# Tuning a nanobody against phosphoheptose isomerase

The target is a bacterial phosphoheptose isomerase: MNYQIIKNWEKKIIYVDIDETICNTPSCRNYERAVPNMSNIDKINKLSVNNEIVYWTARGTGSGINWEKVTIEQFENWGVKCQSLKFNKPVYDIFIDDKNVESKLFFNDN

The starting nanobody, numbered sequentially along the chain rather than by an antibody scheme: QVQLVESGGGLVQVGGSLRLSCVVSGSTSSFKLMGWYRQAPGKRREMVADIFANGITYYAGSVKGRFTISRDNAKKTSYLQMNNVKPEDTGVYYCRLGVLYPYWGQGTQVTVSS

The predicted pose of the binder on its target:
């Protein structure tokens, strides 16, 4: 996948993480204190014009706490566009996949 | 309960201008996204413009440079200024409120005539 051609993506289904991707979240899963990364949000929002953006989060997967209301309010306040928001992402340490883009490299190159 | 009422639709000549309004009533957060979508006959509803409470805007490529979205948070109203309209702008324009599980208005017809 060529990170430098992000603006040429059209008609893709793009899954995007939330924490440590479009925001920085303090330790201990304190999602209410997450600080938005406005540059990253803008880049994904621009993609959402011609692509389907699905935010998929592990928020609450381990604890069972429902973070949907907090997350939706944050999206409204931060100015996040999306077609859907999905929960129940598995908790993992490493993800090896042919359709994966490391977020810091992605946002630094675009 | 939340209600969205569009107004300002009608007939407009090619190259002309039209301003749509959407008034939000009912109990809702003043920080919600406001937006406009449209649907031409036989086509799917498509995004036209979005404006967030912080003032950031996004436009469909087909309307960028011609349409301007704005909002008045005190009046709970969004506006779509349509300039230099084209025949392909004909359709029903729907007001949208919220990022997820959005509220929709009933729509207002815009017809661009030559």
């Amino acid at each position: 996948m060529n990170y430098q051609i992000i603006k040429n993506w059209e008609k893709k289904i793009i899954y995007v993480d939330i924490d440590e991707t479009i925001c920085n979240t303090p330790s201990c899963r304190n999602y209410e204190r997450a600080v938005p990364n406005m540059s990253n949000i803008d880049k994904i929002n621009k993609l959402s014009v011609n692509n389907e953006i699905v935010y998929w989060t592990a928020r609450g997967t381990g604890s069972g706490i429902n973070w949907e209301k907090v997350t939706i309010e944050q999206f409204e306040n931060w100015g996040v566009k999306c077609q859907s928001l999905k929960f129940n992402k598995p908790v993992y340490d490493i993800f090896i996949d042919d359709k994966n883009v490391e977020s810091k490299l992605f946002f630094n190159d675009n | 309960q939340v209600q969205l009422v569009e107004s300002g639709g009608g007939l407009v000549q090619v190259g002309g201008s039209l301003r749509l309004s959407c008034v939000v009533s009912g109990s809702t957060s003043s920080f919600k996204l406001m937006g406009w979508y449209r649907q031409a006959p036989g086509k799917r509803r498509e995004m036209v413009a979005d404006i967030f409470a912080n003032g950031i805007t996004y436009y469909a490529g087909s309307v960028k440079g011609r349409f301007t979205i704005s909002r008045d948070n005190a009046k709970k109203t969004s506006y779509l200024q349509m300039n230099n309209v084209k025949p392909e702008d004909t359709g029903v324009y729907y007001c949208r409120l919220g990022v997820l599980y959005p509220y929709w208005g009933q729509g207002t017809q815009v017809t661009v005539s030559s």

Every structure here is predicted, and every verdict on binding is computed from those models rather than measured.

## 1. Is K32N predicted to damage the interface?

No, it likely benefits binding. In the binder's CDR1, Lys32 rests against the target's Glu76 and forms a salt bridge with it. Asn32 instead hydrogen bonds to the backbone of that residue. The binder also loses Leu33's backbone hydrogen bond to Glu76 and Phe52's contact with target Val80.

The gain despite these losses suggests that a short polar side chain fits here better than a long, flexible, charged one. K32N goes into the parent sequence, the best design so far and the base for the next candidate.

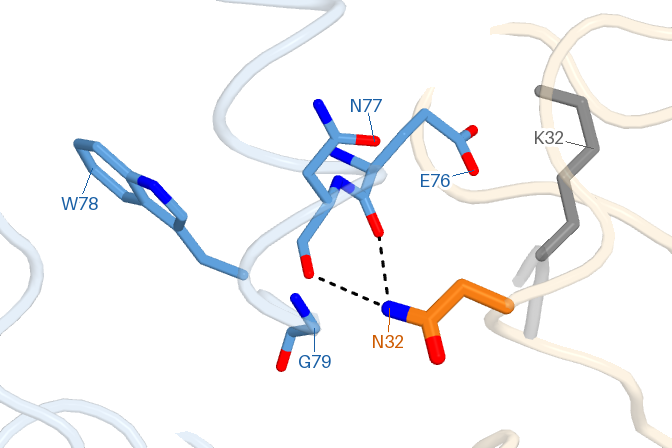
K32N beside target Glu76, Asn77, Trp78 and Gly79, with the old binder laid onto the new pose, the old side chain gray, the new one orange and the target's residues blue. Each close-up shows one of several predicted models, with close polar atoms joined by dashes; some don't hold up in repeat predictions, and the text doesn't count them.

## 2. Do Y58S, Y59M and Y101N make the binder less effective in the model?

Yes, far less effective, and the model finds no convincing way to dock it. In the parent sequence, CDR2's Tyr58 hydrogen bonds to target Asp42 and Asn45 and lies against Asn45, Lys46, Val49 and Lys81. Binder Tyr59 only grazes Val49, while CDR3's Tyr101 touches target Ile72 and hydrogen bonds to Glu68.

Serine has neither the reach nor the broad ring of Tyr58, which makes that mutation a natural suspect, but the three effects cannot be separated. None is kept.

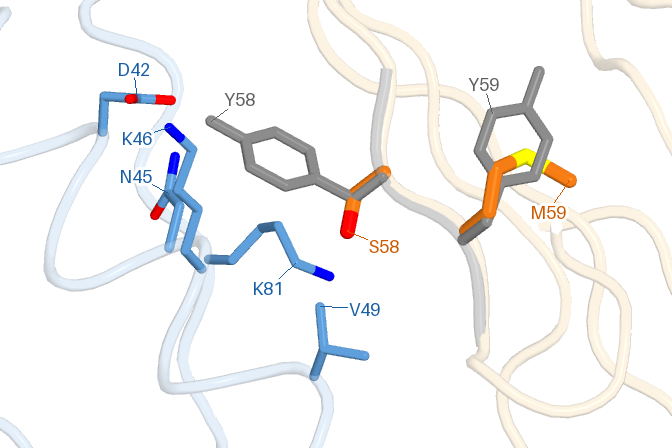
Y58S and Y59M near target Asp42, Asn45, Lys46, Val49 and Lys81, with the variant laid onto the earlier design's pose.

## 3. Does the F52L variant gain or lose predicted affinity?

It gains a great deal. CDR2's Phe52 sits against Gly79 and Lys81 in a target loop. Leu52 keeps only the Gly79 contact, and binder Leu33 now meets Lys81. Elsewhere, the binder's Tyr58 leaves target Val49, and its Tyr101 loses the hydrogen bond to target Glu68.

These contacts alone do not explain so large a gain. Perhaps a smaller side chain that is still hydrophobic lets the binder settle more comfortably against the loop. F52L joins the parent sequence.

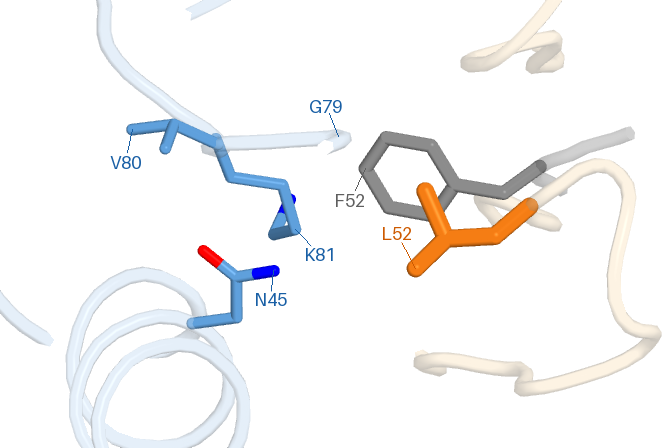
F52L with target Asn45, Gly79, Val80 and Lys81.

## 4. Do L33W, L52S and G98N favour or disfavour predicted binding?

They strongly disfavour it. Like the leucine it replaces, binder Trp33 touches target Lys81, and it adds contact with Gly79 and a hydrogen bond to the Val80 backbone. Ser52 loses leucine's hold on Gly79. In CDR3, Gly98 only brushes target Glu76, and Asn98 finds no lasting partner.

The binder's Val99 and Leu100 pick up contacts along target Lys81 to Gln83. However, its Ser30 and Val99 lose interactions with Glu76, and Asn32 loses a hydrogen bond to the target's Asn77 backbone. The new contacts apparently cannot make up for a weaker grip on this helix, though no single mutation can be blamed. The parent sequence stands.

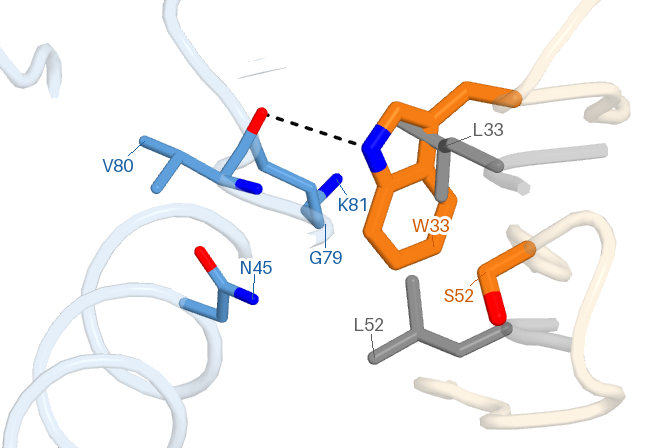
L33W and L52S with target Asn45, Gly79, Val80 and Lys81.

## 5. Is the N32T, L33Y, G98R variant a poorer predicted binder than the parent sequence?

Yes, a much poorer one, with no reliable placement on the target. In the parent sequence, Asn32 hydrogen bonds to the backbone of target Glu76 and Asn77, Leu33 leans on Lys81, and Gly98 skims Glu76.

Threonine branches close to the backbone, while tyrosine and arginine add considerable bulk, so any of them might disturb the fit. All three are dropped.

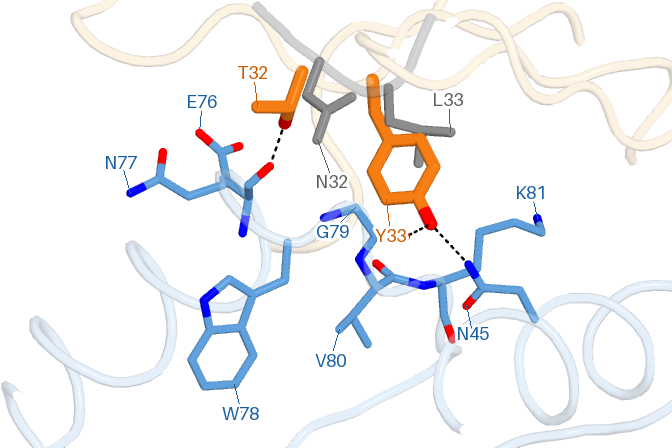
N32T and L33Y near target Asn45 and the stretch from Glu76 to Lys81.

## 6. Would G98K alone be expected to damage the interface?

Yes, binding likely suffers badly, and again no trustworthy complex emerges. Binder Gly98 hardly touches target Glu76, and a lysine might seem well placed to pair with that acid.

Yet asparagine, arginine and lysine at position 98 have all appeared in much weaker candidates, and here the mutation acts alone. There may be little room for a side chain, or CDR3 may need a backbone shape that glycine adopts most easily. Gly98 stays.

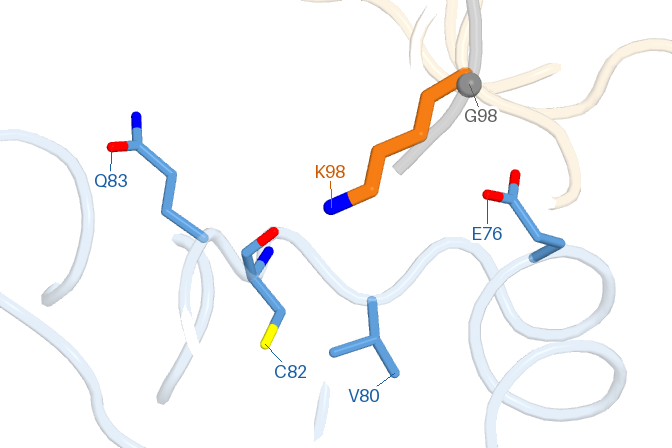
G98K near target Glu76, Val80, Cys82 and Gln83, with the variant laid onto the earlier design's pose.

## 7. Do S30G, V99N and Y101L make the binder less effective in the model?

No, more effective. Binder Ser30 rests on target Glu76, whereas Gly30 makes a backbone-to-backbone hydrogen bond with Asn77. Asn99 retains valine's backbone hydrogen bond to Glu76 and trades its packing on Glu76 and Val80 for contact with Lys81 and a hydrogen bond to the Cys82 backbone. Leu101 covers target Ile72 as tyrosine does, and adds a backbone hydrogen bond to Glu76.

CDR1 adjusts too. Its Phe31 now lies on Glu76, while its Asn32 touches target Trp78 and bonds to Glu76 backbone to backbone, replacing the earlier link. A richer network of backbone hydrogen bonds plausibly explains the gain, but the credit belongs to the set. All three enter the parent sequence.

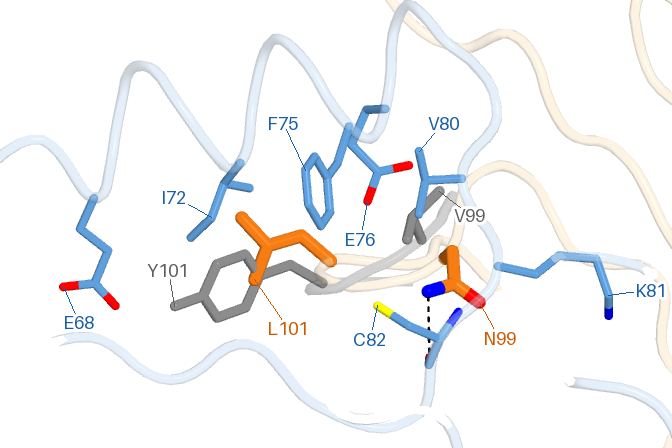
V99N and Y101L with target Glu68, Ile72, Phe75, Glu76, Val80, Lys81 and Cys82.

## 8. Does the F31L variant gain or lose predicted affinity?

Neither; it is about unchanged. Binder Leu31 rests on target Glu76 just as Phe31 does. A glutamate has a short hydrocarbon stem below its charged tip, and covering it seems not to require an aromatic ring. The parent sequence keeps Phe31.

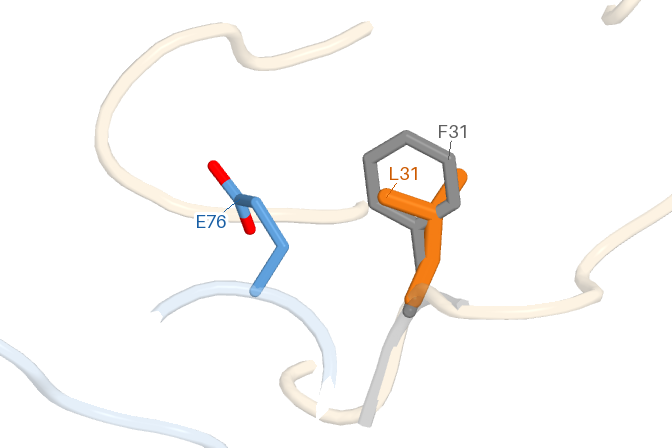
F31L with target Glu76.

## 9. Does L101I favour or disfavour predicted binding?

It does neither. Binder Ile101 preserves both the contact with target Ile72 and the backbone hydrogen bond to Glu76. The two side chains are equally sized and hydrophobic, and this helix surface appears indifferent to where they branch. Leu101 remains.

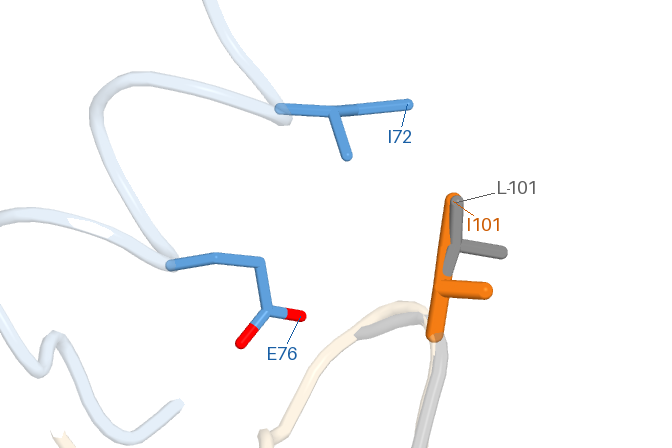
L101I with target Ile72 and Glu76.

## 10. Is the F31M variant a poorer predicted binder than the parent sequence?

No, it is roughly equivalent. Binder Met31 takes over the phenylalanine's contact with target Glu76. A flexible, unbranched side chain serves about as well as a ring, suggesting that this position has loose shape requirements. The mutation is not carried forward.

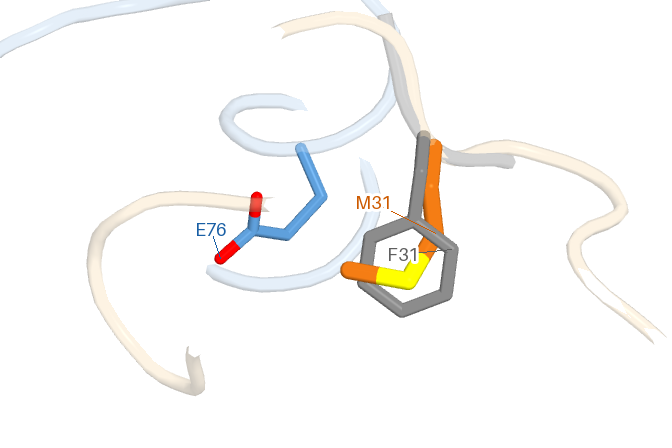
F31M with target Glu76.

## 11. Are G30R, F31Y and Y58K predicted to damage the interface?

Yes, binding likely suffers severely, and the model cannot settle on a bound arrangement. In the parent sequence, Gly30 bonds to the backbone of target Asn77 and Phe31 covers Glu76. Tyr58 hydrogen bonds to target Asp42 and Asn45 and lies against Asn45, Lys46 and Lys81.

Lys58 would bring a positive charge near those two target lysines, and Arg30 could hinder CDR1's close approach. Both candidates lacking Tyr58 fare very poorly, although each carries other mutations. The parent sequence is unchanged.

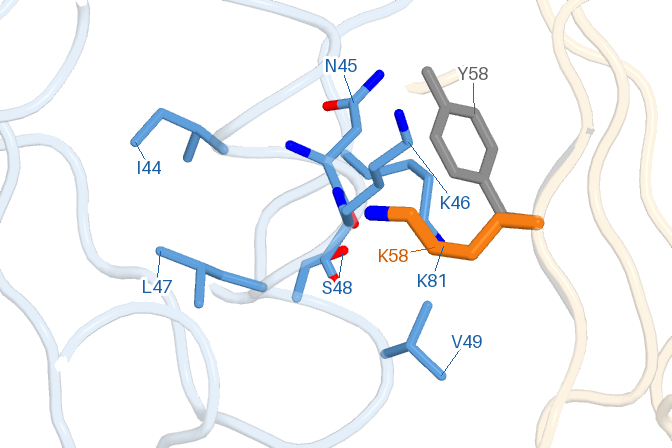
Y58K near target Asn45, Lys46, Val49 and Lys81, with the variant laid onto the earlier design's pose.

## 12. Does N32S make the binder less effective in the model?

No, it is about equally effective. Binder Ser32 keeps the backbone-to-backbone hydrogen bond with target Glu76, but gives up asparagine's bond to the Asn77 backbone and its contacts with Trp78 and Gly79. Those extras seem dispensable when another small polar residue fills the position. With no clear gain, Asn32 stays.

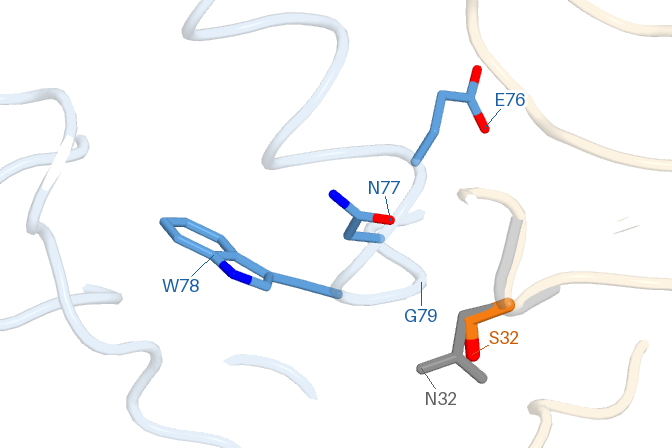
N32S with target Glu76, Asn77, Trp78 and Gly79.

## 13. Does the F31I variant gain or lose predicted affinity?

Neither, to any clear degree. Binder Ile31 only grazes target Glu76, where Phe31 makes fuller contact. Close packing here therefore seems to matter little, at least among hydrophobic side chains. The parent sequence retains Phe31.

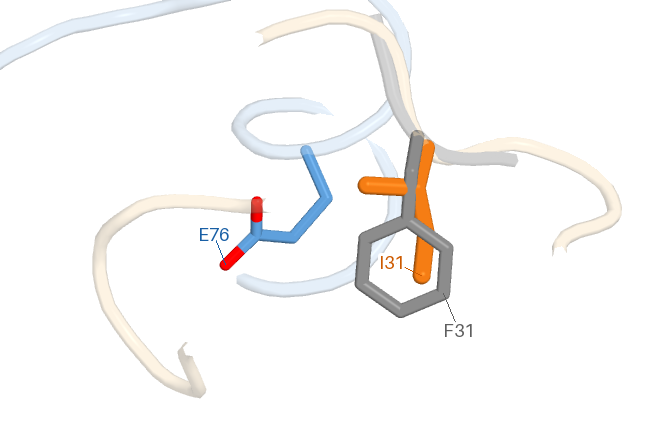
F31I with target Glu76.

## 14. Does N32G favour or disfavour predicted binding?

It disfavours binding. Like serine, binder Gly32 holds the backbone bond to target Glu76 while losing the contacts with Asn77, Trp78 and Gly79. This time the neighbours let go as well: Gly30 loses its hydrogen bond to Asn77, and Phe31 comes off Glu76.

The contrast with serine suggests that a small side chain helps hold CDR1 in shape, whereas glycine leaves it too flexible. The mutation is discarded.

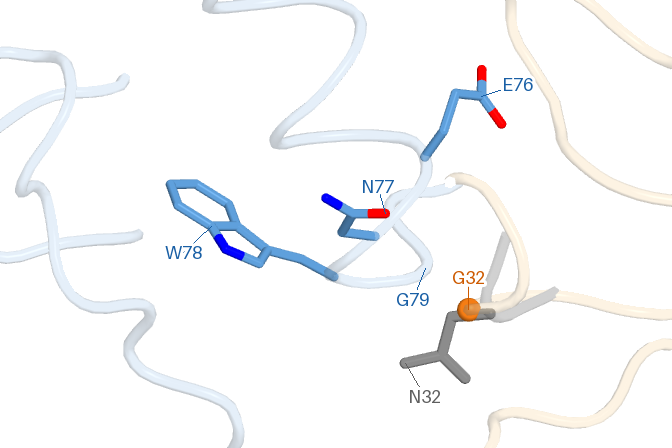
N32G with target Glu76, Asn77, Trp78 and Gly79.

## 15. Is the F31E variant a poorer predicted binder than the parent sequence?

Yes, a far poorer one. Binder Glu31 makes no stable contact, whereas Phe31 rests on target Glu76. The binder also loses Gly30's backbone bond to target Asn77, along with Asn32's backbone bond to Glu76 and its contact with Trp78.

Repulsion between the two glutamates probably pushes CDR1 away. That would explain why a position that accepts leucine, methionine and isoleucine copes so badly with an acid. Phe31 stays.

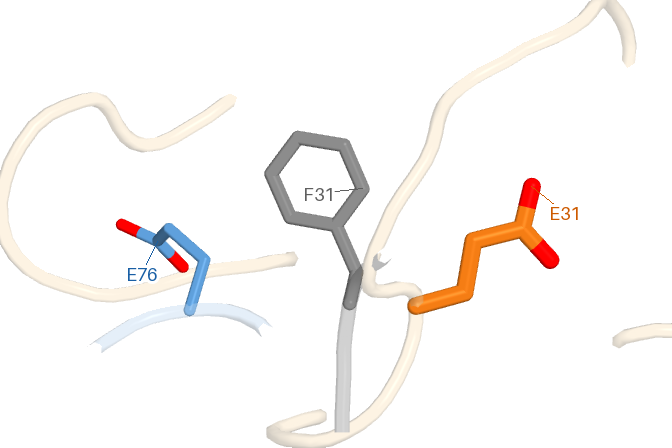
F31E with target Glu76.

## 16. Would L100P be expected to damage the interface?

Yes, binding likely suffers greatly. CDR3's Leu100 nestles against target Phe75, Cys82, Ser84 and Leu85, and its backbone hydrogen bonds to Glu76. Pro100 touches Ile72, Phe75 and Leu85 but loses Cys82, Ser84 and the hydrogen bond. Binder Asn99 gains a bond to the target's Val80 backbone, while CDR1 loses Phe31's packing and the backbone bonds from Gly30 and Asn32.

Proline has no backbone NH to donate, and its ring restricts the loop's shape, which may unseat both CDRs. Leu100 is kept.

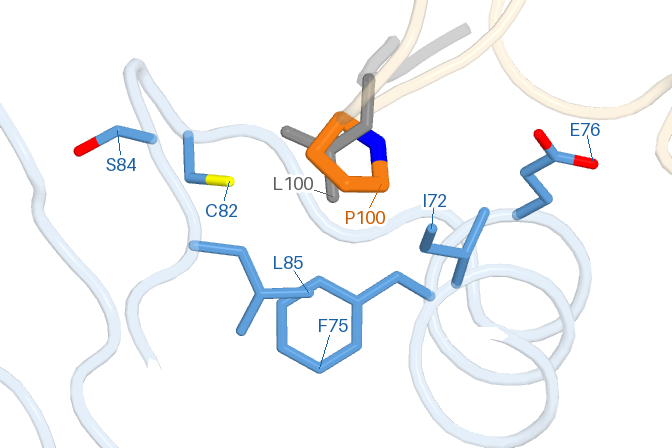
L100P with target Ile72, Phe75, Glu76, Cys82, Ser84 and Leu85.

## 17. Does N99D make the binder less effective in the model?

Yes, less effective. Binder Asp99 shows the same interactions as Asn99: a backbone hydrogen bond to target Glu76, contact with Lys81 and a hydrogen bond to the Cys82 backbone. The contacts therefore do not explain the drop. A negative charge may be costly to bury near Glu76, even with Lys81 close by. Asn99 remains.

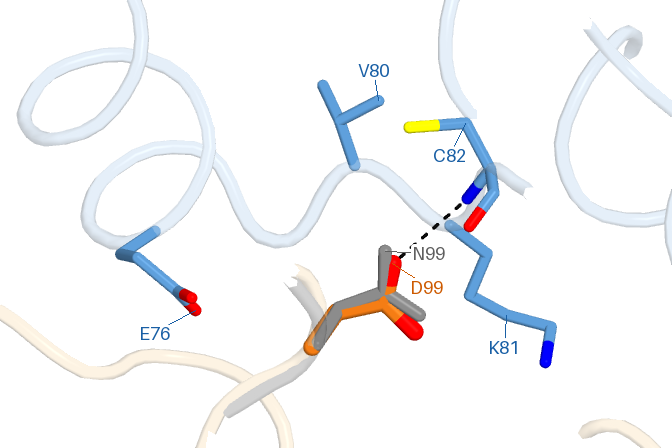
N99D with target Glu76, Val80, Lys81 and Cys82.

## What the predictions favour

The best design overall is candidate 7, which carries S30G, K32N, F52L, V99N and Y101L. Its interface is modelled with confidence, and it is predicted to bind far better than the starting nanobody.

Its sequence is: QVQLVESGGGLVQVGGSLRLSCVVSGSTSGFNLMGWYRQAPGKRREMVADILANGITYYAGSVKGRFTISRDNAKKTSYLQMNNVKPEDTGVYYCRLGNLLPYWGQGTQVTVSS

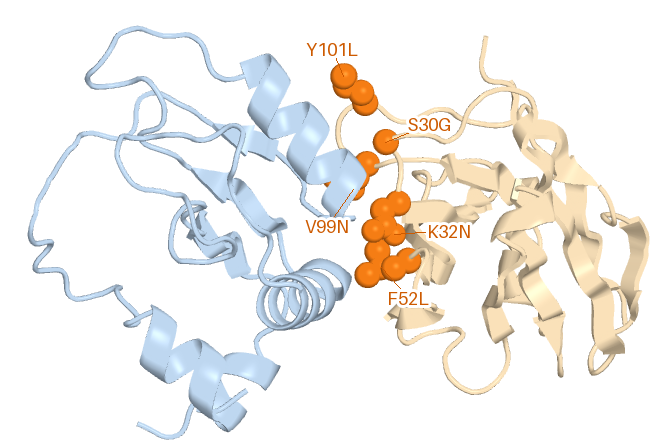
The whole final complex, with the target pale blue, the binder pale orange and the side chains that differ from the start shown as orange spheres.

The predictions favour a binder that grips the target's helix at Glu76 and Asn77, largely through backbone hydrogen bonds from binder positions 30, 32 and 99 to 101. In CDR1, that goes with glycine at 30, a hydrophobic residue at 31 and a small polar one, asparagine or serine, at 32. In CDR3, the models favour glycine at 98, neutral asparagine at 99, leucine at 100 against target Phe75 and Leu85, and leucine or isoleucine at 101 over target Ile72. Gly30, Asn99 and Leu101 arrive together, so their separate shares of the gain are unknown.

Along the neighbouring target loop, leucine is preferred to phenylalanine at binder position 52, over Gly79. The binder's Leu33, Asp50 and Tyr58 gather around target Lys81, with Asp50 forming a salt bridge and Tyr58 also hydrogen bonding to Asp42 and Asn45. These three look worth keeping, though none is tested alone.

The models argue against acidic residues at binder positions 31 and 99, glycine or lysine at 32, proline at 100, and lysine or probably any sizeable side chain at 98.